# Designing a minibinder against TsaE

The target was the tRNA threonylcarbamoyladenosine biosynthesis protein TsaE from Gammaproteobacteria: MQNHILHGENETLEFGKVISNLIQESLEPHFEFHLQGELGAGKTTLVRGILRSLGWEGSVKSPTYTICEEYEFNEYLILHIDLYRTETYEDIEMLDLGRRFDGKKIIFIEWPENLKKDRDFDLKIEMLHAENSRKIVLIGDTILLNSLKANK

The starting design was a 93-residue minibinder: MRKKLYRVTAYYGDNKGQKAHYLLVVDEDEEDQVELFAESHLDDLIEYFVLEYFGDDEYDEYFADDYIDDEDYYYLLEEFIEYLKSKGEELYA

The site centered on the target's strand I67–F73, which paired with the binder's second strand through backbone hydrogen bonds. Around it lay the target's G55–K61 loop, loop residues Y65, T66, R85 and E87, and a helical patch including E90, D91 and M94.

All structures and effects on binding came from computational prediction, not measurement. Each mutant was built on the best design so far, called the baseline, and compared with it.

## 1. Positions 21 and 33

The first mutant combined H21→Q and Q33→L. Binder H21 shared a backbone hydrogen bond with target E70 and packed against it, while binder Q33 grazed target Y65 and R85.

The pair was predicted to be advantageous and became the baseline. Q21 kept only the backbone bond, and L33 packed against target R85. Leucine may have suited the nonpolar stretch of arginine's side chain, although neither mutation was tested alone.

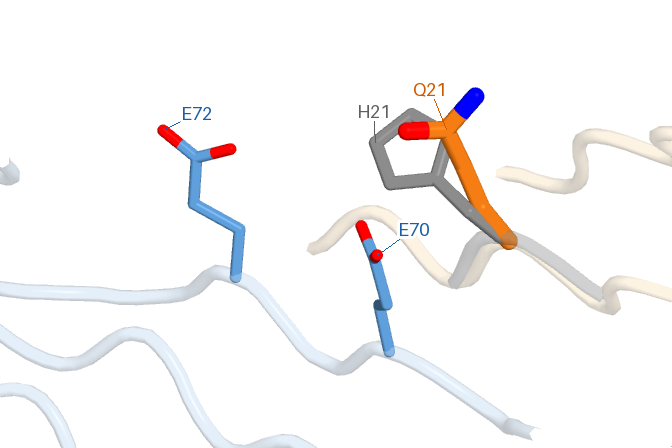
H21→Q beside target E70 and E72, with the old side chain gray, the new one orange and target residues blue. Each close-up shows one of several predicted models, with close polar atoms joined by dashes; the text counts only contacts that most of the models share.

## 2. Positions 12, 25, 40 and 91

Next came Y12→F, V25→L, S40→E and L91→V. Binder Y12 rested on target W56 and G58, and S40 made a backbone hydrogen bond to target K61. Binder V25 and L91 both touched target M94.

Predicted binding was stronger, and all four mutations were carried forward. The old contacts survived, while L25 also reached target I67 and D91, and E40 touched target Y65. The longer leucine plausibly filled the space beside I67 and M94 better, but its share of the gain was unknown.

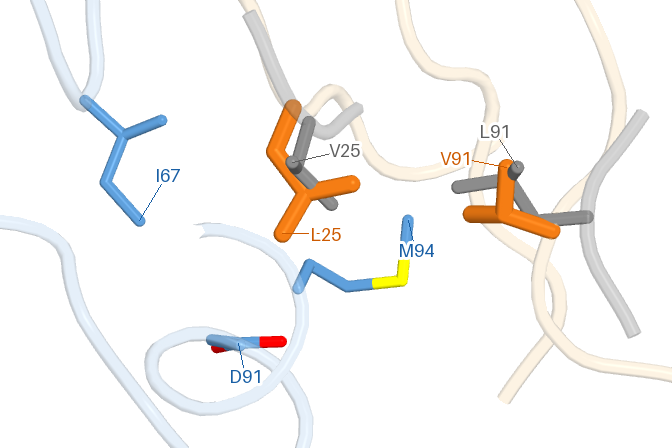
V25→L and L91→V with target I67, D91 and M94.

## 3. Positions 16 and 26

K16→F changed a binder loop and V26→I the second strand. Neither original residue had a steady contact with the target.

This mutant came out ahead in the prediction and became the baseline. The new residues also lacked steady contacts, so the interface offered no explanation. Isoleucine might have improved the binder's internal packing.

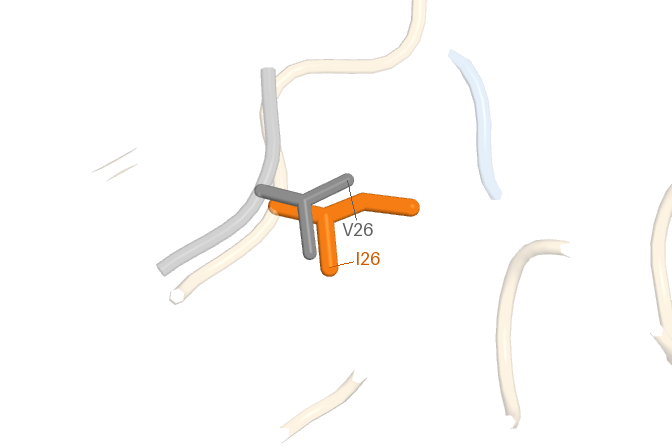
V26→I, with no target residue close enough to be drawn.

## 4. Positions 12, 18, 33 and 40

This mutant carried F12→T, Q18→N, L33→Y and E40→N. Binder F12 lay on target W56 and G58. Q18 hydrogen-bonded to the backbone of target G55 and E57 and packed against W56, E57 and F73. Binder L33 now touched target Y65, and E40 retained the backbone bond to target K61.

The combination was predicted to diminish binding and was dropped. T12 only brushed target W56, and N18 lost the hydrogen bonds. Y33 added target R85, while N40 kept its bond. The shorter side chains at 12 and 18 probably reached the target loop less well.

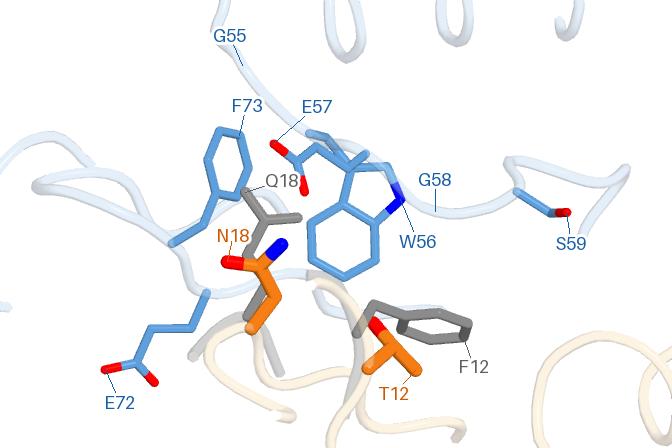
Q18→N and F12→T beside target G55–S59, E72 and F73.

## 5. Positions 21 and 92

The reversion Q21→H was paired with Y92→F. Binder Q21 made its backbone bond with target E70. In the baseline, binder Y92 packed against target E90 and hydrogen-bonded to the backbone of target E90 and D91.

The mutant came out behind in the prediction and was discarded. H21 regained packing on target E70, but F92 made no steady contact. Phenylalanine lacks tyrosine's hydroxyl, suggesting that this group had anchored the ring, though the histidine could also have contributed.

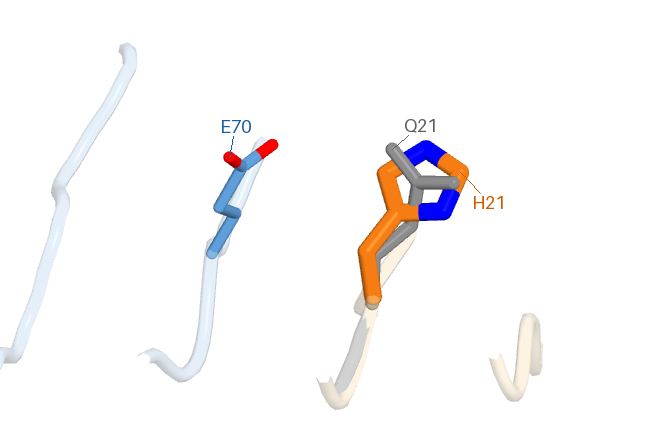
Q21→H next to target E70.

## 6. Positions 22 and 33

Y22→F and L33→M altered binder residues that packed against target E69 and Y65, respectively.

The mutations were predicted to be tolerated, with no clear gain, and the baseline stayed. F22 and M33 kept the same partners. Apparently the ring at 22 sufficed without its hydroxyl, and flexible, nonpolar methionine could stand in for leucine.

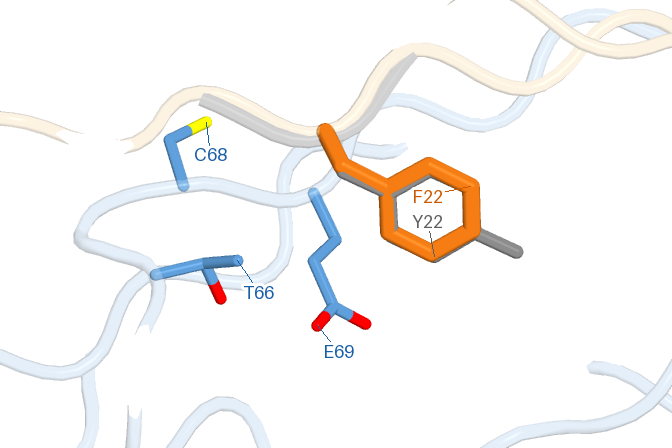
Y22→F with target T66, C68 and E69.

## 7. Positions 12, 18, 25 and 40

Q18→K accompanied the reversions F12→Y, L25→V and E40→S. Binder F12 and Q18 had engaged the target loop around W56, L25 the patch at I67, D91 and M94, and E40 the target's K61.

Predicted binding was much weaker, and the mutant was rejected. K18 formed a salt bridge with target E57 but lost the backbone hydrogen bonds and the packing on W56. Y12 lost target G58, V25 lost target D91, and S40 kept its bond. An exposed salt bridge, competing with water, probably could not offset these losses.

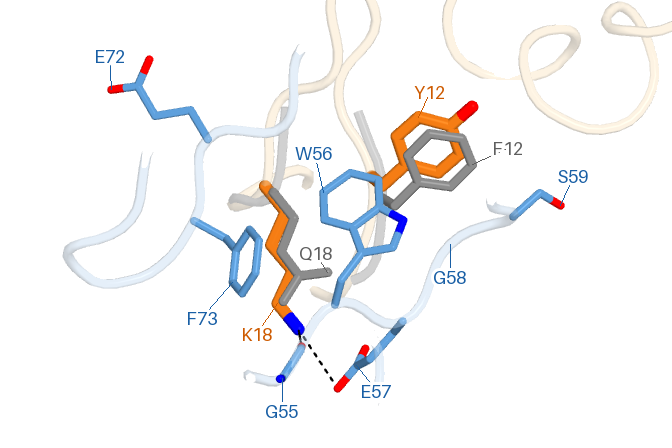
Q18→K and F12→Y beside target G55–S59, E72 and F73.

## 8. Positions 24 and 92

The mutations were L24→N and Y92→K. Binder L24 packed against target T66, and Y92 bonded to the backbone of target E90 and D91.

The pair was predicted to be severely damaging and was not kept. The binder could not be placed reliably, so no new contacts could be read. Asparagine, polar and poorly suited to strands, may have unsettled the pairing strand, while lysine removed the ring and hydroxyl at 92.

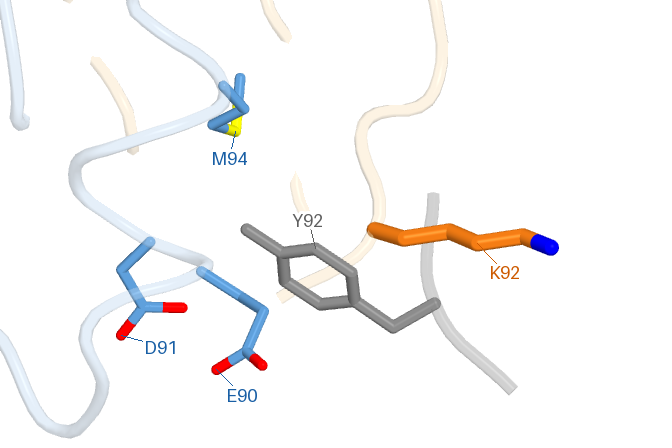
Y92→K laid onto the baseline pose, with target E90, D91 and M94.

## 9. Positions 13 and 33

G13→K replaced a binder loop glycine that grazed target E57, and L33→Y replaced the leucine on target Y65.

Predicted binding weakened, leaving the baseline in place. K13 formed no salt bridge with target E57. Y33 touched target R85 as well as Y65, but binder D44 lost its packing on target S59 and K61. The bulky ring may have shifted the binder's first helix, or the loop may have needed glycine's flexibility.

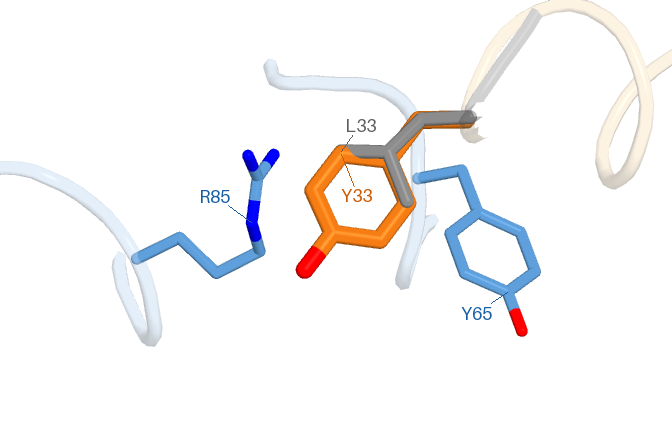
L33→Y with target Y65 and R85.

## 10. Positions 18 and 92

Q18→K and Y92→L changed binder residues that hydrogen-bonded to the target backbone, Q18 at G55 and E57 and Y92 at E90 and D91.

The mutant fell far behind in the prediction and was set aside. K18 kept the bond to target G55 but exchanged the one to E57 for a salt bridge. L92 had no steady contact, and binder F12 lost target G58. Disturbing anchors at both ends of the site was the likely cost.

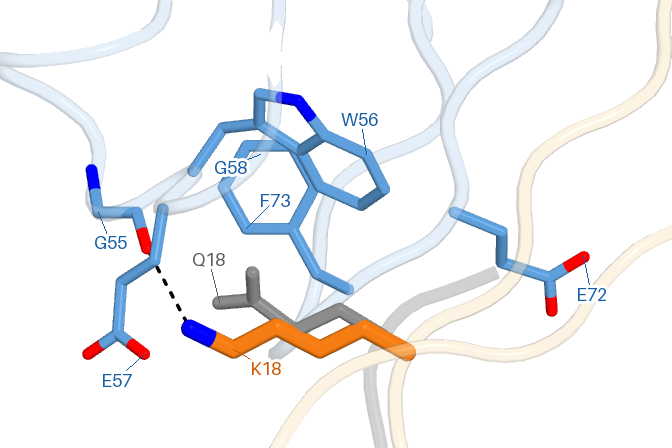
Q18→K among target G55–G58, E72 and F73.

## 11. Positions 24, 33, 36 and 37

L24→V, L33→F, L36→F and F37→V reshaped a nonpolar cluster. Binder L24 and F37 packed against target T66, and L33 and L36 against target Y65.

These mutations were predicted to diminish binding sharply and were abandoned. V24 and F36 kept their partners and F33 added target R85, but V37 scarcely reached T66. Binder L23 also lost its backbone bond to target I67. Moving bulk around the cluster probably disturbed the strand pairing, even though every side chain remained hydrophobic.

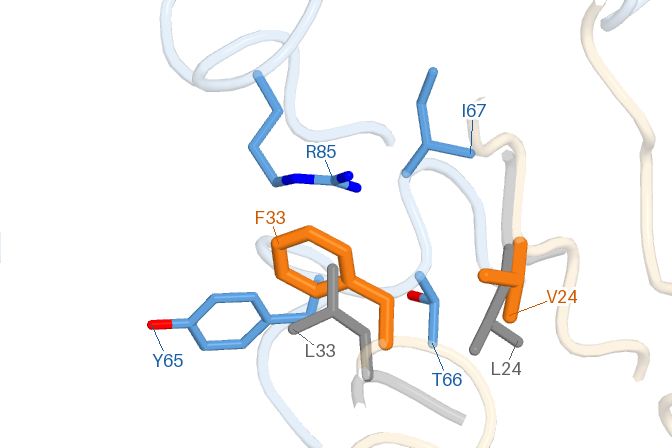
L24→V and L33→F with target Y65, T66, I67 and R85.

## 12. Positions 3, 5, 13 and 20

This mutant combined K3→E, L5→V, G13→Y and A20→V. Binder K3 formed salt bridges with target E87 and D91, and L5 touched target M94. Binder G13 brushed target E57, while A20 sat against target W56.

The set was predicted to be highly damaging and was discarded. No reliable binding arrangement emerged. Glutamate at 3 would have faced like charges, and larger residues at 13 and 20 may have crowded the target loop, but the causes could not be separated.

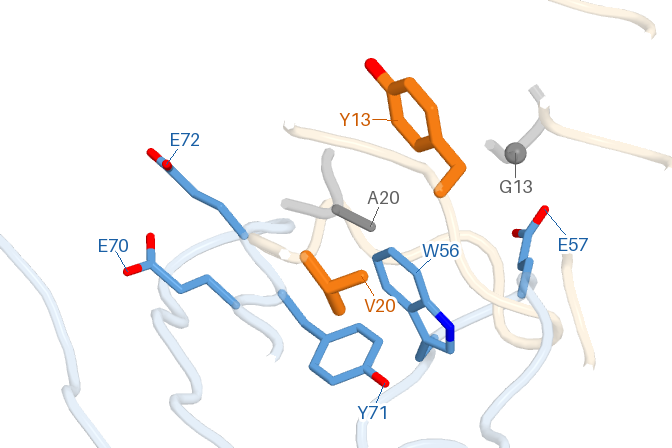
G13→Y and A20→V laid onto the baseline pose, with target W56, E57 and E70–E72.

## 13. Positions 12, 13, 21 and 25

The next mutations were F12→P, G13→S, Q21→A and L25→F. Binder F12 and G13 met the target's W56–G58 stretch, Q21 paired with target E70, and L25 packed against target I67, D91 and M94.

The mutant came out behind in the prediction and was not adopted. S13 packed against target E57, and A21 kept the backbone bond. However, P12 lost target G58, F25 lost target I67, and binder L23 no longer bonded to I67. Phenylalanine may have been too bulky at 25, and proline generally fits strands poorly.

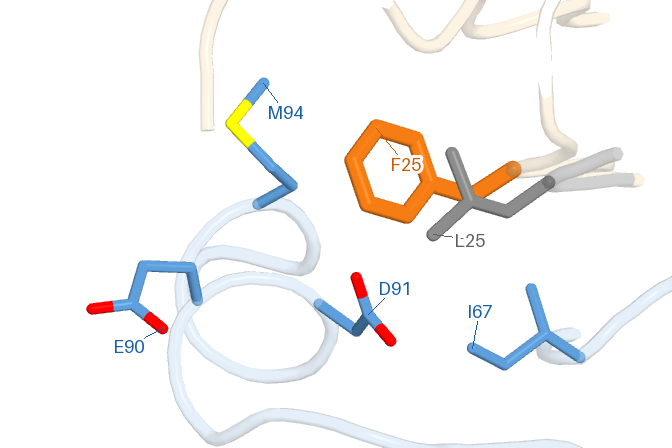
L25→F with target I67, E90, D91 and M94.

## 14. Positions 1, 42, 84 and 93

M1→S and A93→Q changed the binder's ends, while L42→F and L84→I changed its helices. None of the original residues touched the target steadily.

The combination was predicted to boost binding and became the baseline. The replacements made no steady target contacts either, leaving the gain unexplained. Binder D44 even lost its packing on target K61, suggesting that this packing was dispensable.

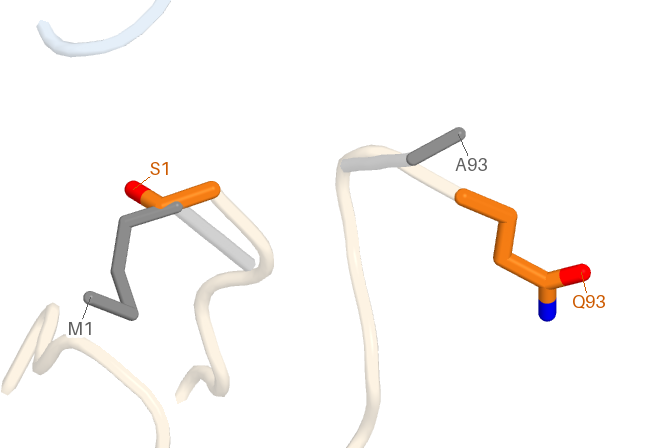
A93→Q and M1→S, with no target residue close enough to be drawn.

## 15. Positions 18, 25, 33 and 44

Q18→K, L25→V, L33→Q and D44→E were made together. Binder Q18 bonded to the target loop's backbone, L25 touched target I67, D91 and M94, and L33 touched target Y65. Binder D44 hydrogen-bonded to target S59 and formed a salt bridge with K61.

Predicted binding was far weaker, so the baseline stood. K18 again traded backbone bonds for a salt bridge with target E57, and V25 lost target D91. Q33 stayed on target Y65, but E44 lost the K61 salt bridge despite keeping its negative charge. Side-chain length therefore seemed to matter alongside charge.

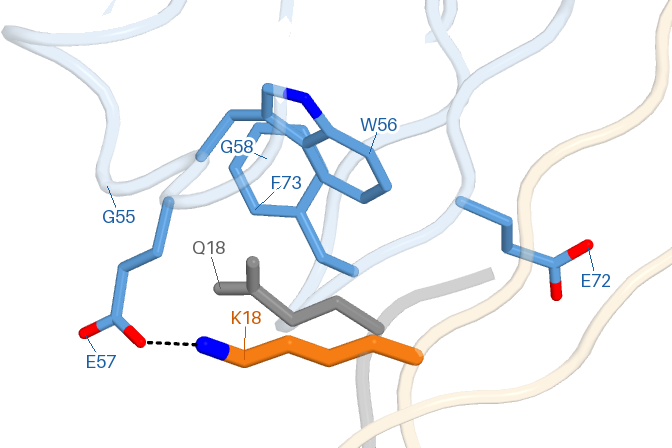
Q18→K with target G55–G58, E72 and F73.

## 16. Positions 17 and 89

G17→N and E89→V fell in binder loops. G17 lightly touched target E72, and E89 had no steady partner.

The pair was predicted to be tolerated but brought no clear advantage and was not retained. N17 still only skimmed target E72, and V89 made no steady contact. Both positions probably lay too far out to matter much.

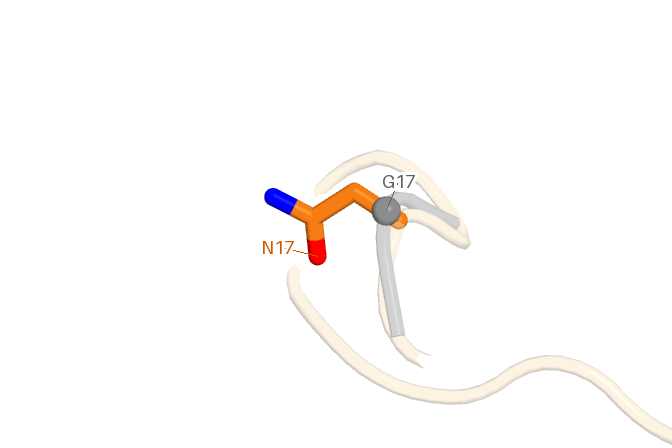
G17→N, with no target residue close enough to be drawn.

## 17. Positions 87 and 90

K87→N and E90→P replaced binder residues in the third helix and the following loop, neither in steady contact with the target.

Predicted binding was essentially unchanged, and the baseline was kept. The new residues also lacked steady contacts, and the loop apparently accommodated proline.

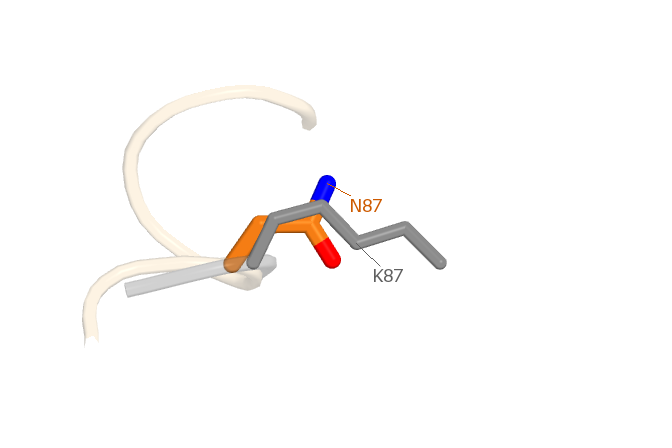
K87→N, with no target residue close enough to be drawn.

## The final design and what the site favored

Mutant 14, which included the mutations from mutants 1, 2 and 3, was the best overall. It came out far ahead of the start in the prediction, with a confidently modelled interface.

Its sequence was: SRKKLYRVTAYFGDNFGQKAQYLLLIDEDEEDLVELFAEEHFDDLIEYFVLEYFGDDEYDEYFADDYIDDEDYYYLLEEFIEYIKSKGEEVYQ

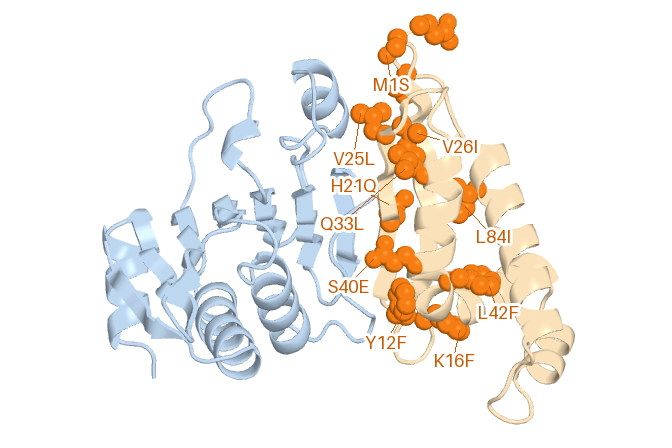
The whole final complex, with the target pale blue, the binder pale orange and side chains that differ from the start as orange spheres.

The predictions favored backbone pairing of binder residues 19, 21 and 23 with the target's I67–E72 strand, anchored at both ends. At one end, they favored glutamine at 18 to reach the backbone of target G55 and E57, with an aromatic residue at 12 and a small one at 20 against W56. At the other, they favored tyrosine at 92 for the backbone of target E90 and D91, leucine at 25 beside I67 and M94, and lysine at 3 facing E87 and D91.

Target Y65 and T66 were best served in the predictions by leucine or methionine at binder position 33, leucines at 24 and 36, and phenylalanine at 37. Aspartate at 44 suited target S59 and K61, and either tyrosine or phenylalanine at 22 suited target E69.

The predictions disfavored mutants that replaced binder Q18 or Y92, resized L25, put a ring at 33 or reversed the charge at 3. Since mutations always came in groups, these preferences remained inferences, firmest where they recurred. Some predicted gains also arose away from the interface, so the rest of the binder deserved attention too.